Researcher: An aspartate on a helix, cradled by the nanobody's CDR3 backbone, stands out at this site on the target, a contact-dependent growth inhibition system immunity protein from Nocardioides.

Target: MEAELLRQLMAAYFHEDFQDVYGGVWETIDAFVADDPAESVLLPDEIAAVLAEFPTEEATAGYVISLGCCYQPQPNDGGYRGWLAEIARRVSSAVGGARPV

Starting nanobody: QVQLVESGGGLVQAEGSLRLSCLVSGDTSRIALMGWYRQAPGKQREFVARIFRNGDIDYADSVRGRFTISKDNSKKTLYLQMGSLQPEDTAVYYCRLFGYGAYWGQGTQVTVSS

Modeller: That is target D35. All structures here are model-generated, and their binding effects are predicted rather than measured.

Researcher: Binder R96 salt-bridges target D36 and hydrogen-bonds to D35's backbone, while binder A102 grazes target A34 and D35. Does R96->K with A102->G weaken or strengthen the predicted association?

Modeller: Strengthens it greatly, so both carry forward. K96 keeps the arginine's contacts, and G102 adds a backbone hydrogen bond to target D35. Glycine may let the loop settle closer, though neither substitution is tested alone.

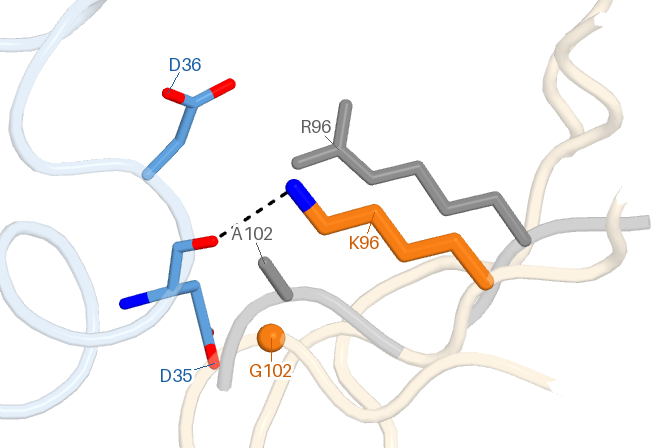
R96->K and A102->G, with old side chains gray, new ones orange, and target D35 and D36 blue. Each close-up shows one of several predicted models, with close polar atoms joined by dashes; only those that persist from model to model count as bonds in the text.

Researcher: Binder D58 pairs with target R7 near E4, and binder F98 rests on target D35. Is D58->E with F98->K predicted to strengthen or weaken binding?

Modeller: Predicted to weaken it sharply. E58 keeps the pairing, and K98 reaches target Q8, Y13, D35 and E39. Losses elsewhere, including binder R50's salt bridge to target E4, may outweigh that.

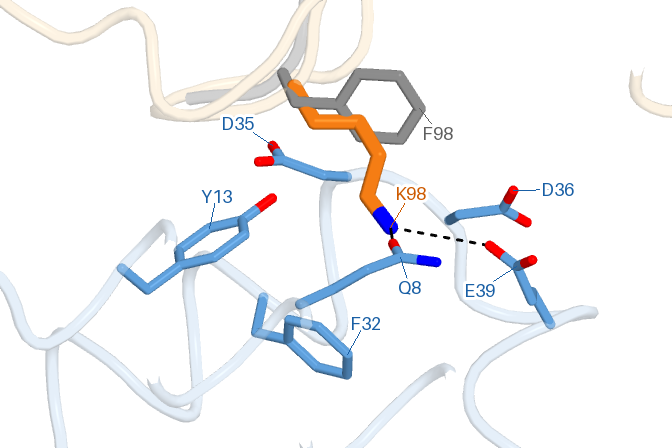
F98->K among target Q8, Y13, D35 and E39.

Researcher: Binder R30 lies against target V21 and Y22, hydrogen-bonding to both. Hypothetically, would R30->S, plus D58->E opposite target R7, make binding worse or better?

Modeller: Much worse, by prediction. No reliable pose emerges, so contacts cannot explain why.

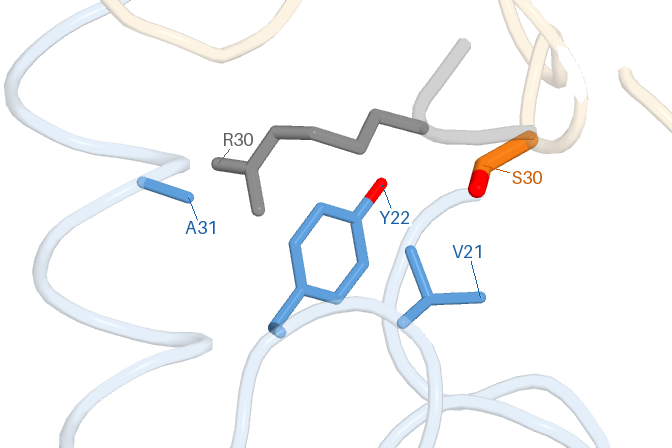
R30->S near target V21 and Y22, with the variant laid onto the earlier pose.

Researcher: Binder R53 contacts target H15 and salt-bridges D17. Combine R53->G with F98->K, replacing the ring on target D35, and pick the word for predicted binding: stronger or weaker?

Modeller: Far weaker. G53 has no stable partner, while K98 reaches target Q8, Y13 and E39. The pose shifts and binder R30 leaves target V21. Losing both arginines' contacts there plausibly contributes.

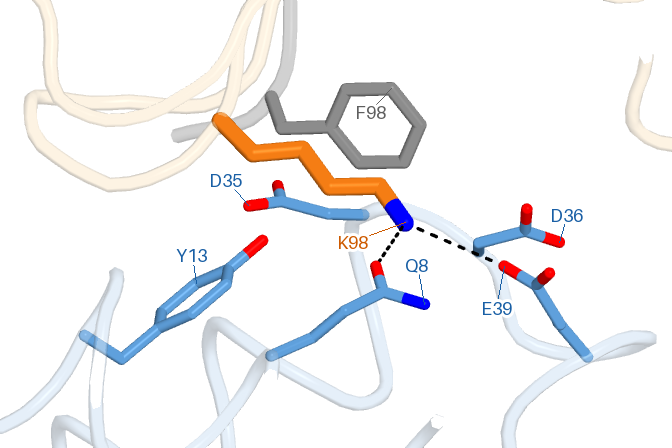
F98->K beside target Q8, Y13 and E39.

Researcher: R53->G with D58->E changes the partners of target H15, D17 and R7. Is that variant a poorer predicted binder than the best design so far?

Modeller: Yes, much poorer. Its placement is uncertain, which leaves the cause open.

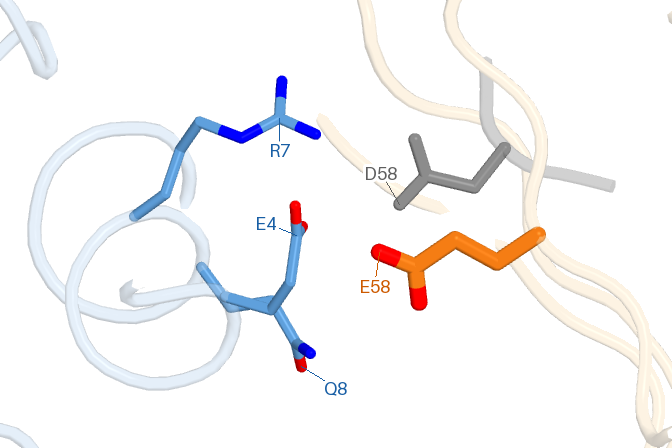
D58->E beside target E4, R7 and Q8.

Researcher: Which direction does predicted binding move with R30->S and F98->K, where the arginine lies on target V21 and Y22 and the phenylalanine on D35?

Modeller: Steeply downward. K98 again reaches target Q8, Y13 and E39, but S30 only brushes V21 and Y22, and binder Y100 loses its backbone bond to target D35. Serine may be too short to stand in for arginine.

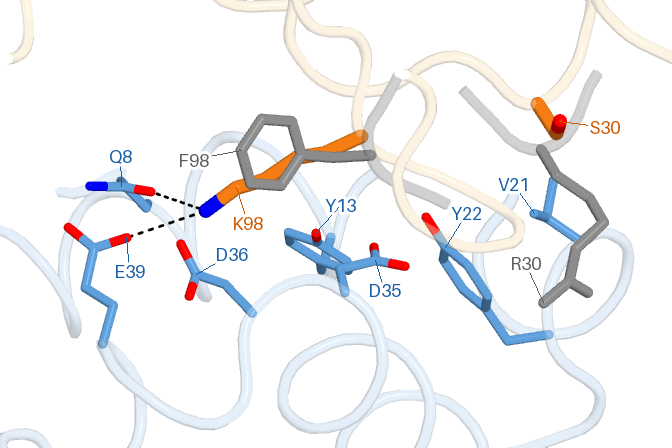
F98->K and R30->S with target Y13, V21, Y22 and E39.

Researcher: Binder K96 holds target D35 and D36, and binder F98 also meets D35. Does K96->T with F98->K weaken or strengthen the modelled association?

Modeller: Strengthens it, making this the best design so far. T96 has no steady contact, while K98 lies against target Y13 and salt-bridges both D36 and E39. The pose shifts: binder R30 trades target V21 for D17, and framework Y37 hydrogen-bonds to target E39. Removing the lysine at 96 may free K98 to take over its acidic partner, although the earlier K98 variants also carried other substitutions that could explain their losses.

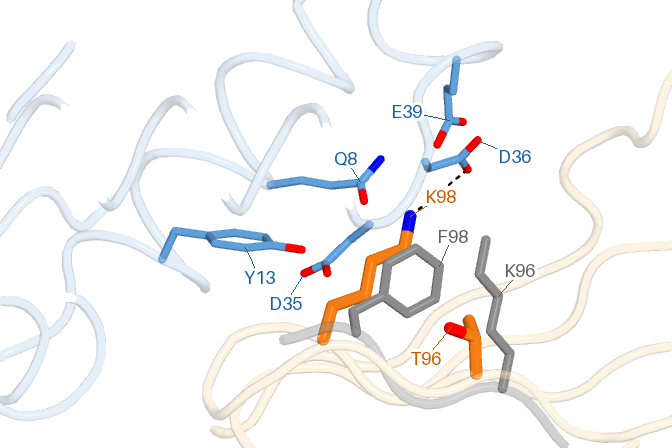
F98->K and K96->T with target Y13, D35, D36 and E39.

Researcher: Binder R53 now pairs with target E16, and D58 still with target R7. Is R53->G with D58->E predicted to strengthen or weaken binding in this setting?

Modeller: Predicted to weaken it. G53 gives up its salt bridge, and E58 keeps target R7 but approaches target E2. Lost attraction and added repulsion could both matter.

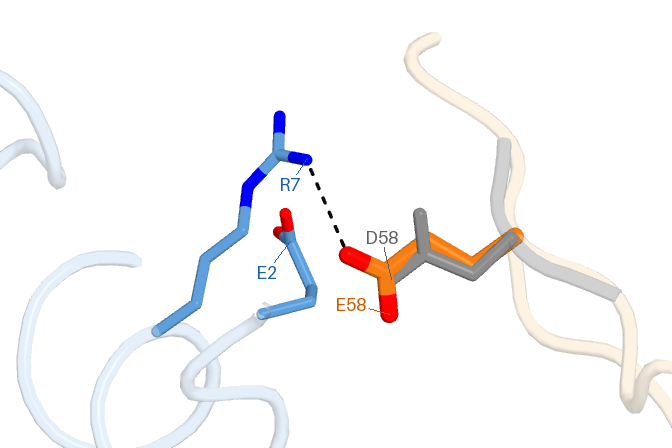
D58->E with target E2 and R7.

Researcher: Binder R30 pairs with target D17, and binder L33 sits on target Q8 and A12. Would R30->V with L33->V be expected to make binding worse or better?

Modeller: Much worse. In a shifted pose, V30 meets target V21, V33 scarcely reaches Q8 and A12, and the salt bridges to target D17 and E16 disappear. The valines probably lack the charge and reach these spots favor.

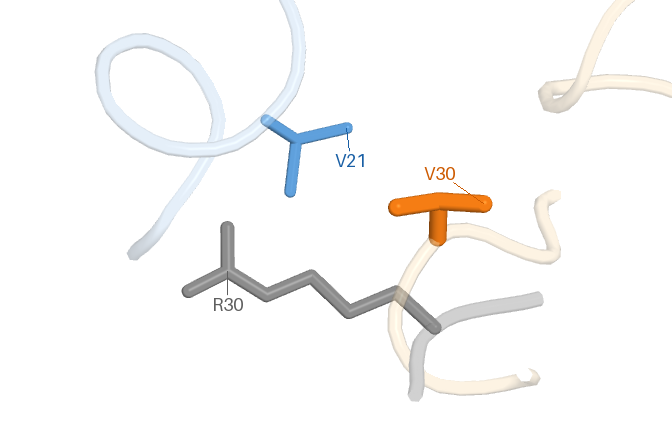
R30->V near target V21, with the old binder laid onto the new pose.

Researcher: Binder G99's backbone hydrogen-bonds to target H15 and Y22, and G101's to Y22. Is computed binding stronger or weaker with G99->F and G101->L?

Modeller: Far weaker. The binder shifts, leaving F99 skimming target D35 and L101 without a steady partner. Bulky side chains likely keep this loop's backbone from approaching closely enough to make its bonds.

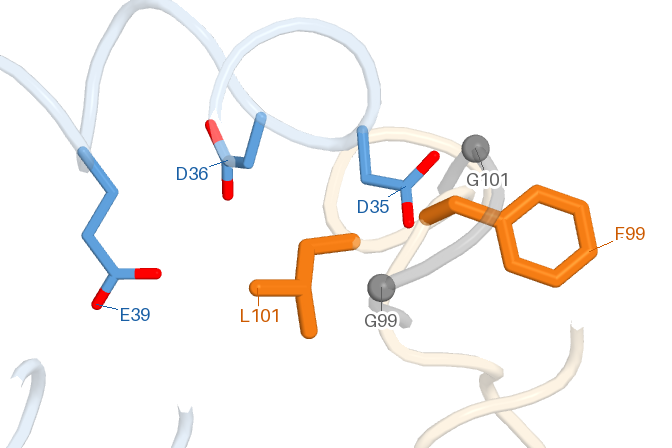
G99->F and G101->L near target D35, D36 and E39, with the old binder laid onto the new pose.

Researcher: Binder R50 touches target Q8 and salt-bridges E39, while R53 pairs with target E16. Is R50->M with R53->Q predicted to bind more poorly than the best design so far?

Modeller: Yes, far more poorly. There is no dependable pose to inspect, but removing positive charges may be costly against this acidic surface.

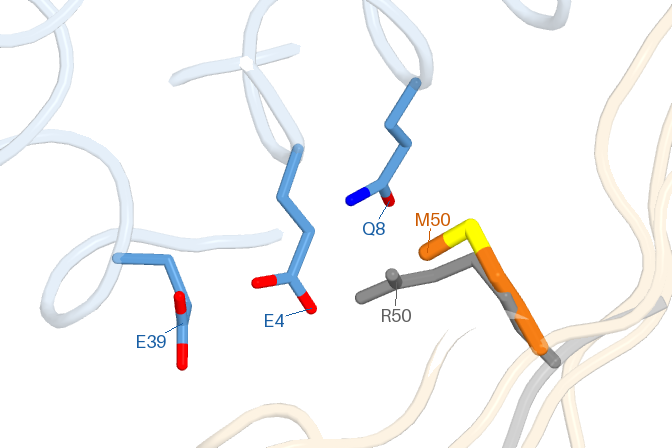
R50->M beside target E4, Q8 and E39.

Researcher: R30->Y and D58->W replace the salt-bridge partners of target D17 and R7. Which way does predicted binding move?

Modeller: Sharply downward. Y30 touches and hydrogen-bonds to target H15, and W58 leans on R7. These contacts apparently cannot repay the lost salt bridges, which include binder D56's to target R7.

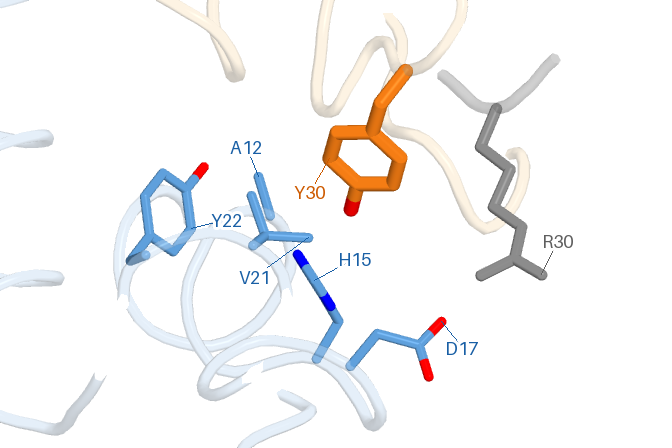
R30->Y among target H15, D17, V21 and Y22.

Researcher: Take L33->M, where leucine meets target Q8 and A12, with D58->G, where aspartate pairs with target R7. Hypothetically, is binding worse or better?

Modeller: Better, by prediction, and both are kept. M33 covers the same residues, while G58 has no stable contact. Binder Y37 gains a hydrogen bond to target Q8, F47 settles on target E4, and R50 switches from target E39 to E4. Removing an acid near E4 may help, or flexible methionine may fit better. Either way, the salt bridges from binder D56 and D58 to target R7 are dispensable here.

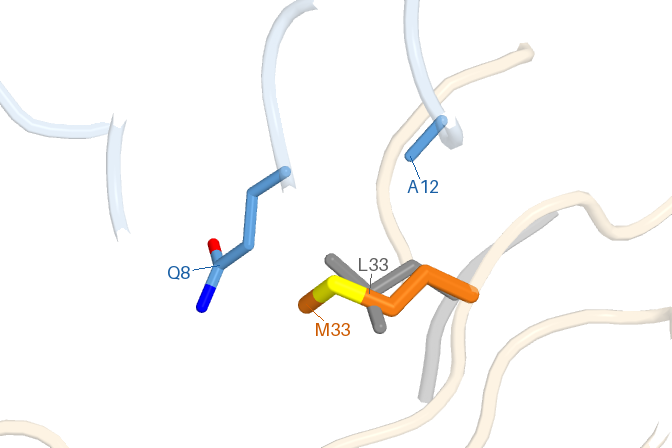
L33->M against target Q8 and A12.

Researcher: Binder G99 bonds to target H15 and Y22, while G102 now only grazes target D35. For G99->L with G102->Q, is modelled binding stronger or weaker?

Modeller: Much weaker, with no trustworthy pose. Added side chains may crowd the loop, but no contacts confirm that.

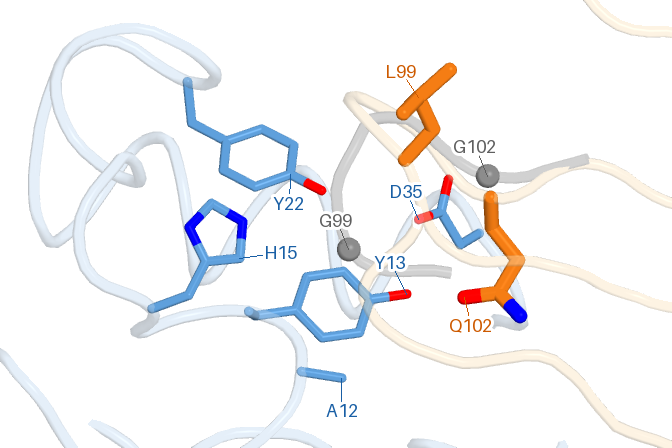
G99->L and G102->Q near target H15, Y22 and D35, with the variant laid onto the earlier pose.

Researcher: Binder R50 pairs with target E4, close to R7. Does R50->P, with G99->Y at the backbone contact to target H15 and Y22, give a poorer predicted binder than the best design so far?

Modeller: Yes, far poorer. The pose is unresolved, though proline could distort the binder's strand and tyrosine could obstruct the loop.

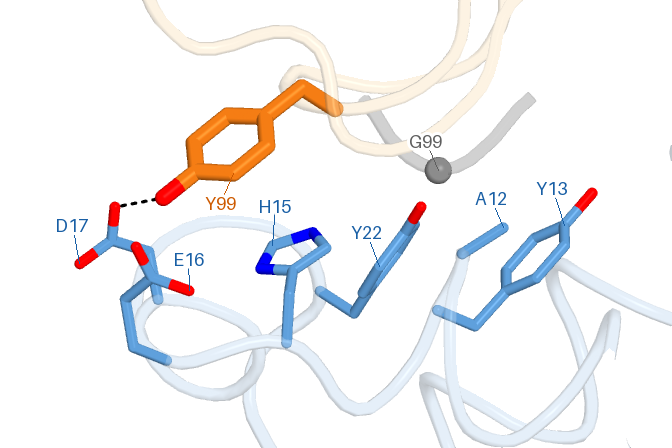
G99->Y among target Y13, H15 and Y22.

Researcher: Binder M33 covers target Q8 and A12, and binder F52 covers target R7, Q8 and A11. Where does computed binding move with M33->I and F52->P?

Modeller: Far downward. No convincing placement results, so I can only infer that branching at 33 or losing the ring at 52 spoils the fit against this helix.

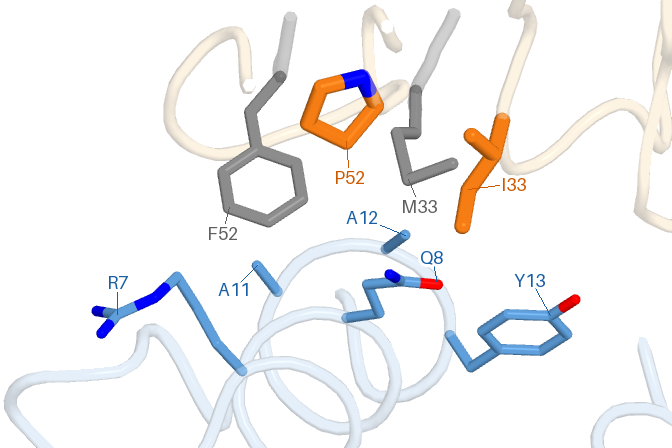
M33->I and F52->P with target R7, Q8, A11 and A12.

Researcher: R30->K alters the partner of target D17, and G99->Y that of target H15 and Y22. Does this variant weaken or strengthen the predicted association?

Modeller: Weakens it greatly, again without a reliable pose. Lysine preserves the charge, and every variant replacing G99 fares badly, so suspicion falls on the tyrosine, although no variant isolates it.

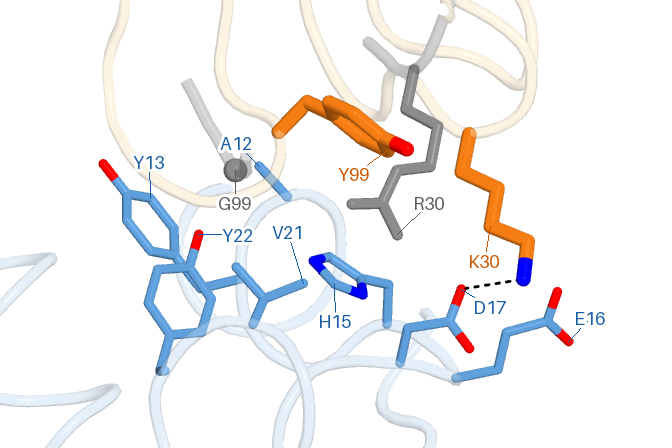
G99->Y and R30->K with target H15, D17 and Y22.

Researcher: Which design is best overall?

Modeller: The one carrying L33->M, D58->G, R96->T, F98->K and A102->G relative to the start. It is predicted to bind far better than the starting nanobody, and its interface is confidently modelled.

Final design: QVQLVESGGGLVQAEGSLRLSCLVSGDTSRIAMMGWYRQAPGKQREFVARIFRNGDIGYADSVRGRFTISKDNSKKTLYLQMGSLQPEDTAVYYCTLKGYGGYWGQGTQVTVSS

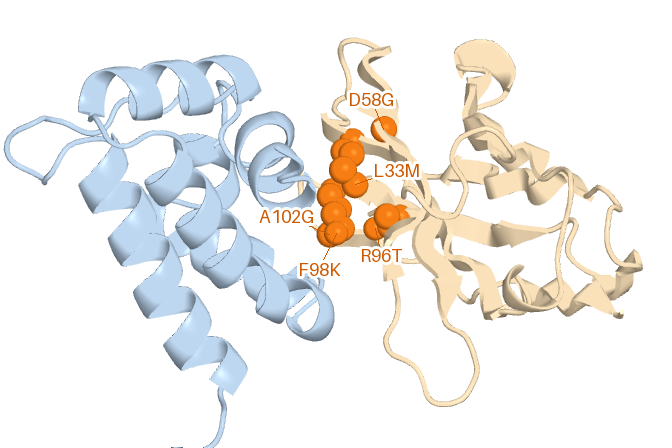
The final complex, with the target pale blue, the binder pale orange and side chains that differ from the start as orange spheres.

Researcher: What does this target want from a binder?

Modeller: The predictions favor positive side chains facing its acids: binder R30, R50, R53 and K98 opposite target D17, E4, E16 and E39, respectively. K98 appears in an improved design only alongside threonine at 96. They also favor nonpolar packing by binder A32, M33 and F52 along the target helix from R7 to A12, supported by framework aromatics: Y37 at target Q8 and E39, F47 at target E4, and W104 at target D35 and D36.

In CDR3, they favor glycines at 99 and 101, whose backbones bond to target Y22, flanking Y100 as it lies on target H15, D17 and V21. At binder position 58, glycine accompanies a gain, whereas glutamate and tryptophan appear only in losses. Because substitutions come in pairs, individual blame is tentative, but the predictions argue against bulk at the CDR3 glycines, proline at 50 or 52, valine or isoleucine at 33, and removing the charge at 30, 50 or 53.